Scientist: This site on a HEAT repeat domain-containing protein from Planococcaceae mixes greasy side chains with acidic ones and backbone polar groups. How can a helical minibinder satisfy them all?

The target is: MERYTLYETYRLGMLIDHFKPKELIEELDEFIENTPTEDIPHVFYVLSLASDRRTMIQLLTDLSQGVDEEIPACIIAGLLHRDQDKYTIEELYRKTSLLASLLKDPDGDVAWEFRTLNEANEEAQLAYGMRFKRKKTRERMLAKNEKALRDALAKYEKYAAEFDNKNWGN

The starting binder is: MSRKSRKFFKALLFLYRLVEDYLRTGDDDIRDFARELLKRLYRRVAKSGDDDADIFLEIIEAFFRRLR

Co-folded model of the target and the binder:
């Protein structure tokens, strides 16, 4: 996995609040600790010393200019699947909606899929919030929408596995 | 037992190079960049519990003095 793909993946993950800067800093610190000085990209020191989320996102934005966003987006979807027990379903809808909005091509596979799922859920919430729908019917539809979102995330599981085997030395 | 961190020493070597680049060129953008990184490294070292933290902080202060 190329370094530019990793920069964009961490940028997207921080923008949707899946990654904290500390997680990237700890990985870079480990790499710096265990890698001969001459093999350490100088930008890793700059990233590891970023003092806040906004500064780190700006650095990652500069480092990922021109990168293809589709693979990073697939990775983030796979990570949301792997780590979905950390989140409520409402948080998953919010993060996938935000992810879709951050991608430059609104018709790319990831952007279109999660935008469409979020729109369907919002429409169902509005319709069933209008006090005349039976509770059981509402619960069944919301469960169906939740399953659809979780099934969509699961399609990206292989990208999470590839990310877990990342190597900063390339 | 003492705990030592090689990452702080490596970061200081990188910052020493930036300080030397500023002194050679007079480039105020390099000075401002180096000063910001030194401030961030200072905070990390101060919070680290590293056995050599006091030495690292003293070196960082010396680098600040070179960057006036």
């Amino acid at each position: 996995m190329e370094r530019y793909t990793l920069y964009e993946t961490y940028r997207l993950g921080m923008l949707i609040d899946h990654f904290k800067p500390k997680e990237l800093i700890e990985e870079l610190d480990e790499f710096i600790e265990n890698t001969p000085t001459e093999d350490i990209p100088h930008v890793f020191y700059v990233l590891s010393l970023a003092s806040d989320r906004r500064t780190m996102i700006q650095l990652l934005t500069d480092l990922s200019q021109g990168v293809d966003e589709e693979i990073p987006a697939c990775i983030i979807a796979g990570l949301l699947h792997r780590d979905q027990d950390k989140y409520t379903i409402e948080e998953l809808y919010r993060k996938t909606s935000l992810l879709a909005s951050l991608l430059k091509d609104p018709d790319g596979d990831v952007a279109w899929e999660f935008r469409t799922l979020n729109e369907a859920n919002e429409e169902a919430q509005l319709a069933y919030g209008m006090r005349f729908k039976r509770k059981k019917t509402r619960e069944r539809m919301l469960a169906k929408n939740e399953k659809a979102l979780r099934d969509a995330l699961a399609k990206y599981e292989k990208y999470a596995a590839e990310f877990d085997n990342k190597n900063w030395g390339n | 037992m003492s705990r030592k961190s090689r990452k702080f020493f490596k970061a200081l070597l990188f910052l020493y190079r930036l300080v030397e680049d500023y002194l050679r060129t007079g480039d105020d953008d390099i000075r401002d960049f180096a000063r910001e990184l030194l401030k961030r490294l200072y905070r990390r070292v101060a919070k680290s519990g590293d056995d050599d933290a006091d030495i690292f902080l003293e070196i960082i202060e010396a680098f600040f003095r070179r960057l006036r």

Colleague: Its first helix lies against the target's Asp29, Ile32, Glu33, His42 and Tyr45, and its second covers target residues from Val46 to Ser51. All structures and outcomes here are computed, not measured. Each trial changes the binder and is compared with the reference, the best design so far.

Scientist: Do Lys7Glu and Arg40Gln make a better or worse binder?

Colleague: Much worse, as predicted, with no reliable pose. Lys7 lay against the target's Asp29 and Ile32, and Arg40 against its Leu49, Ala50 and Ser51. Glutamate may repel Asp29, but the changes aren't separated.

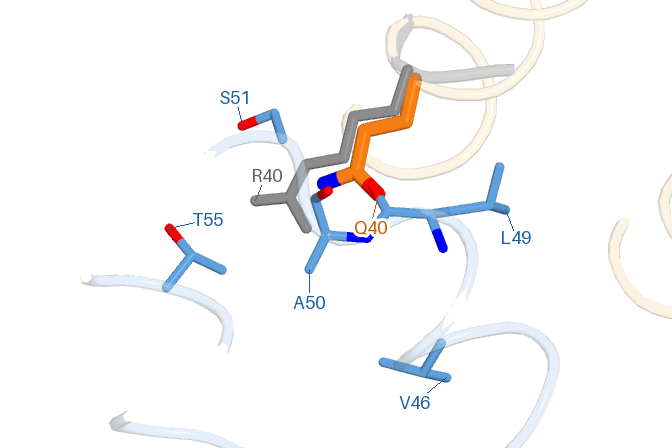
Arg40Gln overlaid on the earlier pose near target Leu49, Ala50 and Ser51, with the old side chain gray, the new orange and the target blue. The close-ups each come from a single predicted structure, whose polar contacts are dashed; the text follows the consensus of the predictions, so the two can differ.

Scientist: Would you expect Phe14Leu to destabilise the complex?

Colleague: Yes, greatly. The first-helix ring touches the target's His42, Tyr45 and Val46. Leucine misses Val46 and the pose shifts, suggesting it is too small for this patch.

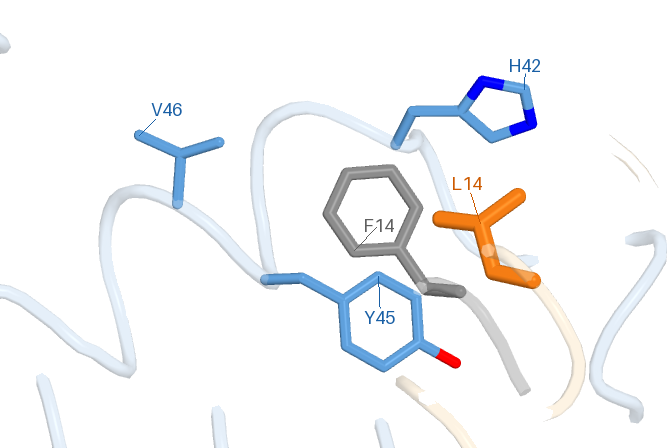
Phe14Leu beside target His42, Tyr45 and Val46.

Scientist: Gain, loss or no change from Arg40Phe with Arg44Ala?

Colleague: A large predicted loss, without a dependable pose. Alanine cannot replace Arg44's salt bridge to target Asp29 or its hydrogen bond to the Ser48 backbone, though Phe40 may share the blame.

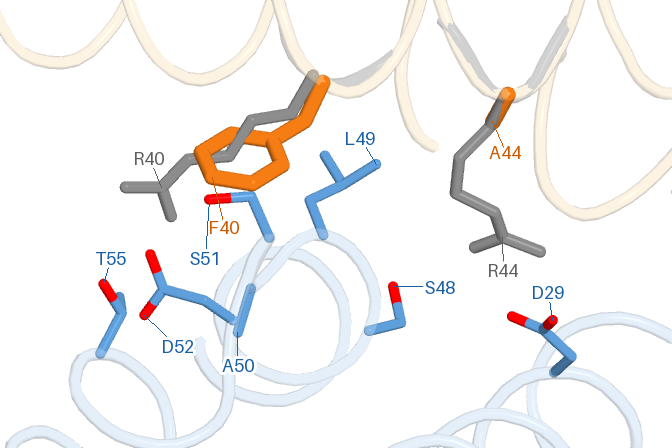
Arg40Phe and Arg44Ala overlaid on the earlier pose near target Asp29, Ser48 and Leu49.

Scientist: Is the binder better or worse with Leu37Gly?

Colleague: Predicted to be far worse, and its placement is uncertain. Glycine removes the side chain covering target Leu49 and may also loosen the second helix.

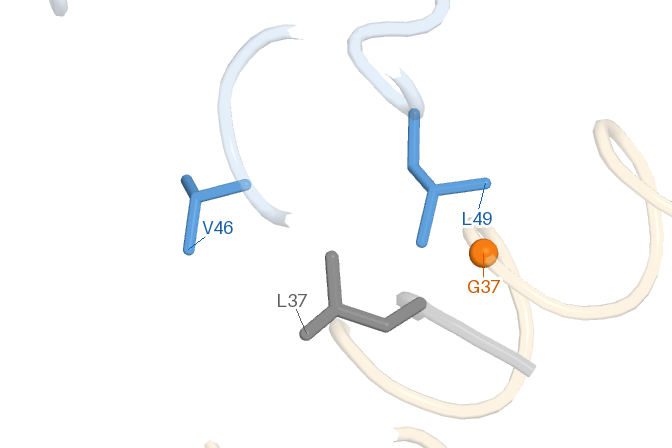
Leu37Gly near target Val46 and Leu49.

Scientist: Would Arg6Glu with Arg40Leu destabilise the complex?

Colleague: Severely, the model suggests, and no trustworthy pose emerges. Arg6 formed a salt bridge with target Glu33, which glutamate would probably repel. Position 40 changes too, so the cause is unresolved.

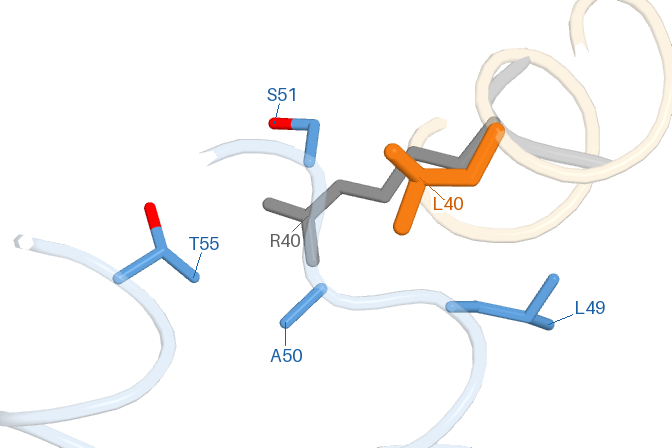
Arg40Leu overlaid on the earlier pose near target Leu49, Ala50 and Ser51.

Scientist: Gain or loss from Arg43Tyr?

Colleague: A predicted gain, making this the reference. Neither side chain at this second-helix position steadily touches the target, and binder Arg40 loses contact with target Ser51, so the contacts don't explain it.

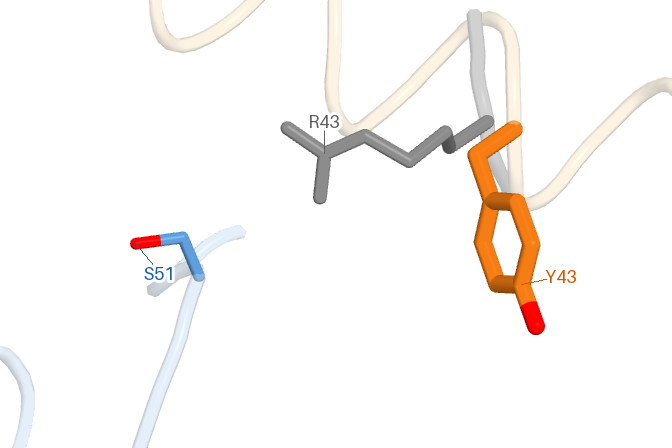
Arg43Tyr with target Ser51.

Scientist: Do Lys10Arg and Ala11Gln improve or worsen the binder?

Colleague: They worsen it greatly in the prediction. Arginine keeps lysine's hydrogen bonds to the backbone of target Ile32, Glu33 and Thr35 and adds one to Thr37. Glutamine, like alanine, touches target Tyr45. But binder Ser5 and Arg6 lose bonds to Glu33, perhaps from crowding.

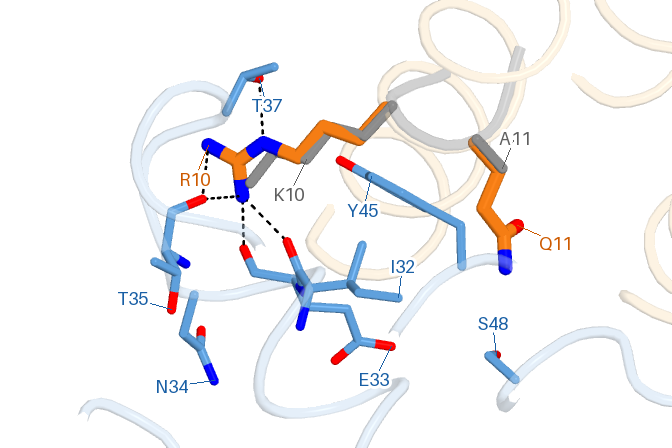
Lys10Arg and Ala11Gln near target Ile32, Glu33, Thr35, Thr37 and Tyr45.

Scientist: Would you expect Arg17Met with Glu58Arg to destabilise the complex?

Colleague: No, it is likely stabilised, and both join Tyr43 in the reference. Methionine rests against target His42, where arginine made a hydrogen bond, and binder Arg40 regains target Ser51. Position 58, on the third helix, makes no lasting contact either way. A nonpolar neighbour may suit His42, but neither change is tested alone.

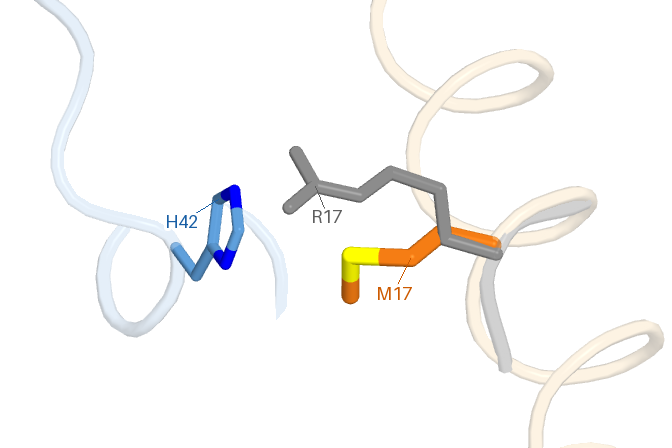
Arg17Met beside target His42.

Scientist: Gain or loss from Lys10Arg alone?

Colleague: A large computed loss, with no settled pose. The charge is unchanged, so I infer that lysine's compact tip fits the target's backbone carbonyls better than arginine's broad one.

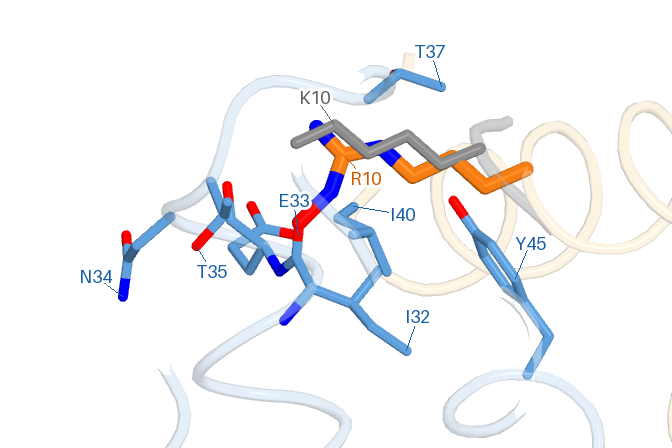
Lys10Arg near target Ile32, Glu33, Thr35 and Tyr45.

Scientist: Better or worse with Leu15Val and Arg40Asn?

Colleague: Much worse, by prediction. Binder Leu15 only grazed target Leu49, and valine makes no steady contact. Asparagine hydrogen-bonds to Leu49's backbone but gives up target Ser51. Either shortening could be responsible.

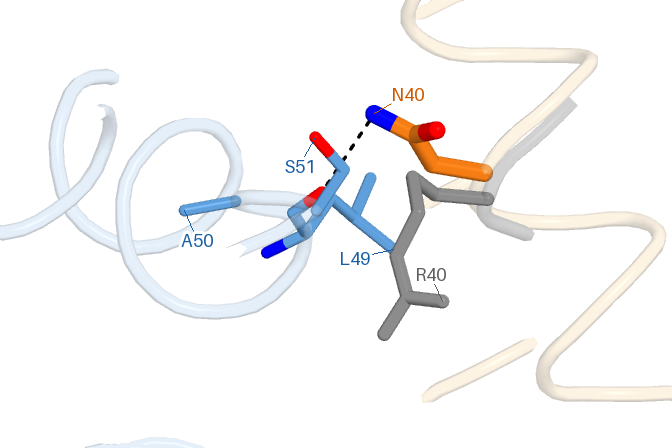
Arg40Asn near target Leu49, Ala50 and Ser51.

Scientist: Does Ala11Gln alone destabilise the complex?

Colleague: No, stability likely stays about the same, and the reference stands. Glutamine still touches target Tyr45. Some hydrogen bonds to target Glu33 go, while binder Arg3 and Lys7 gain salt bridges to Glu33 and Asp29, respectively. That points to Lys10Arg as the trouble in the earlier pair.

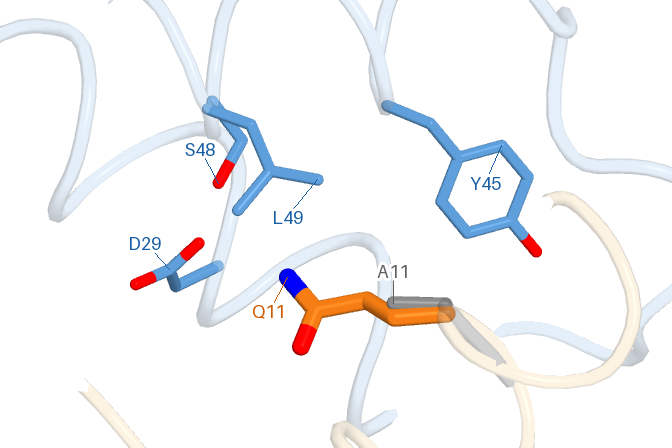
Ala11Gln near target Asp29, Tyr45, Ser48 and Leu49.

Scientist: Gain or loss from Phe14Leu with Arg44Lys?

Colleague: A heavy predicted loss. Leucine again misses target Val46, and the pose moves. Lysine trades arginine's bonds to target Asp29 and Ser48 for contacts with Leu49 and the Ala50 backbone. Phe14Leu was costly alone, so lysine's share is unclear.

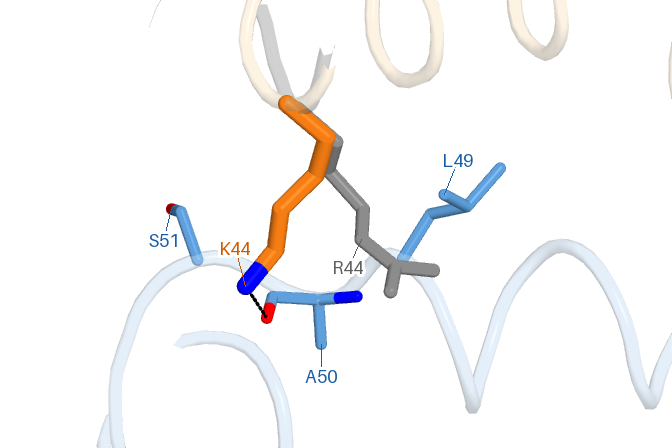
Arg44Lys near target Leu49, Ala50 and Ser51, with the old binder overlaid on the new pose.

Scientist: Do Arg3Lys and Lys10Arg make a better or worse binder?

Colleague: A far worse one in the model, with no credible pose. Arg3, in a loop, had no steady target contact, and Lys10Arg could account for the result by itself.

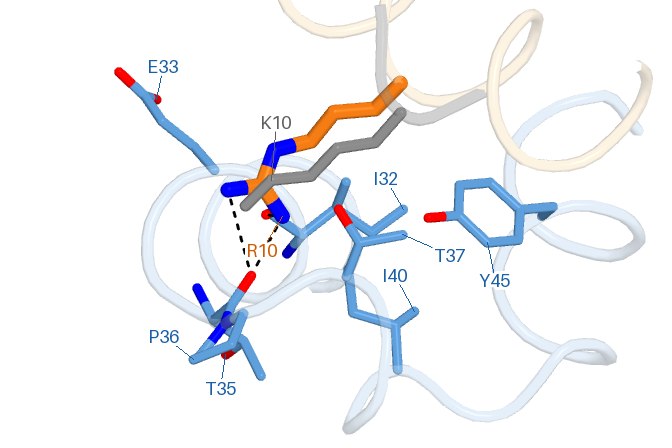
Lys10Arg near target Ile32, Glu33, Thr35 and Thr37.

Scientist: Would Phe33Leu destabilise the complex?

Colleague: No, predicted stability is comparable, and the reference stays. The second-helix ring leans on target Val46, which leucine only brushes, so that contact seems less important.

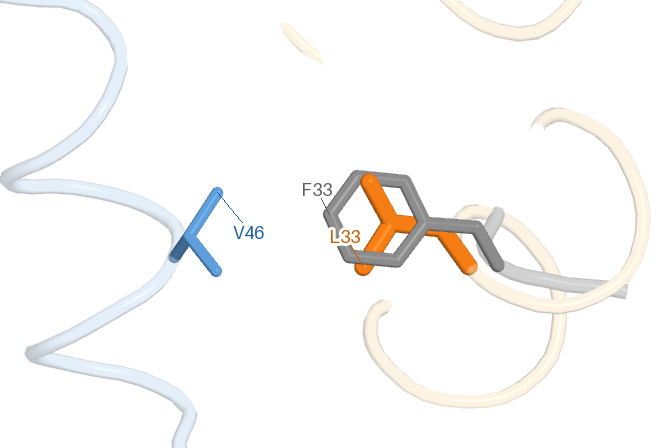
Phe33Leu beside target Val46.

Scientist: Gain or loss from Lys10Arg with Asp54Glu?

Colleague: A large predicted loss, with the pose again uncertain. Asp54, on the third helix, had no persistent target contact. Disturbing Lys10's backbone bonds is the likelier cause.

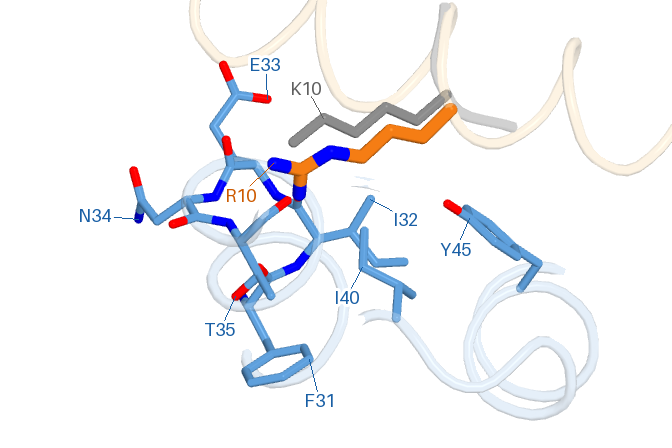
Lys10Arg overlaid on the earlier pose near target Ile32, Glu33, Thr35 and Tyr45.

Scientist: Better or worse with Arg3Lys and Ala11Gln?

Colleague: Neither; predicted binding stays comparable, so they aren't kept. Lys3 now touches target Glu33, and Gln11 keeps target Tyr45. Binder Lys7 gains a salt bridge to target Asp29, perhaps offsetting lost hydrogen bonds to Glu33.

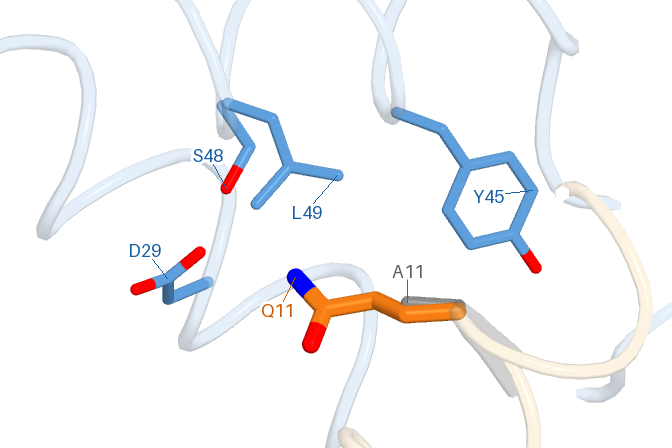
Ala11Gln near target Asp29, Tyr45, Ser48 and Leu49.

Scientist: Would you expect Arg40Lys to destabilise the complex?

Colleague: Yes, greatly, although lysine keeps the charge and the contacts with target Leu49 and Ser51. Some hydrogen bonds to target Glu33 disappear, but that also happens with Ala11Gln, so the contacts don't readily explain the loss.

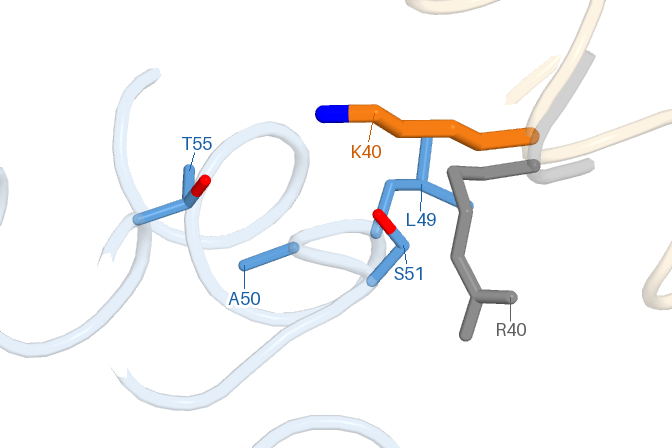
Arg40Lys near target Leu49, Ala50 and Ser51.

Scientist: Which design comes out best?

Colleague: The one carrying Arg17Met, Arg43Tyr and Glu58Arg. It is predicted to bind far better than the start, with a confidently modelled interface.

Its sequence is: MSRKSRKFFKALLFLYMLVEDYLRTGDDDIRDFARELLKRLYYRVAKSGDDDADIFLRIIEAFFRRLR

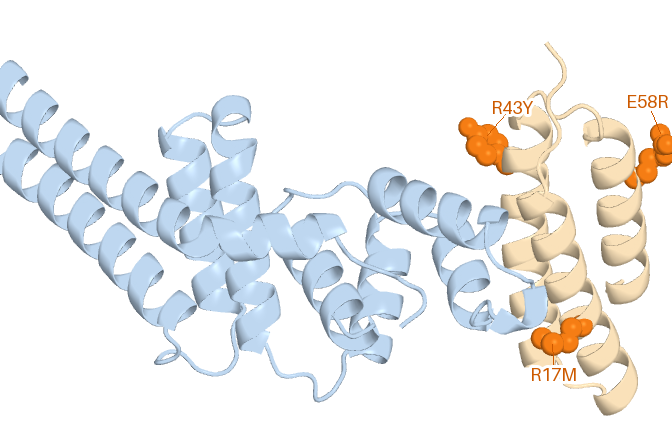
The final complex, with the target pale blue, the binder pale orange and the changed side chains as orange spheres.

Scientist: So what does this target want from a binder?

Colleague: The predictions favor lysine at binder position 10, reaching the backbone of target Ile32, Glu33 and Thr35, and arginine at 40, against target Leu49 and Ser51. They favor Phe14's ring across target His42, Tyr45 and Val46, and nonpolar Leu37 over Val46 and Leu49. Binder Leu41 also covers Leu49 but is untested.

Positive side chains at binder positions 6, 7 and 44 appear to suit the target's Asp29 and Glu33, though they change only in pairs. Tyr43 is favored, as are Met17 and Arg58 together, while positions 3, 11 and 33 tolerate the substitutions tried. Avoid shrinking Phe14 or Leu37, be wary of acids facing the target's acids, and don't treat lysine and arginine as interchangeable at 10 or 40.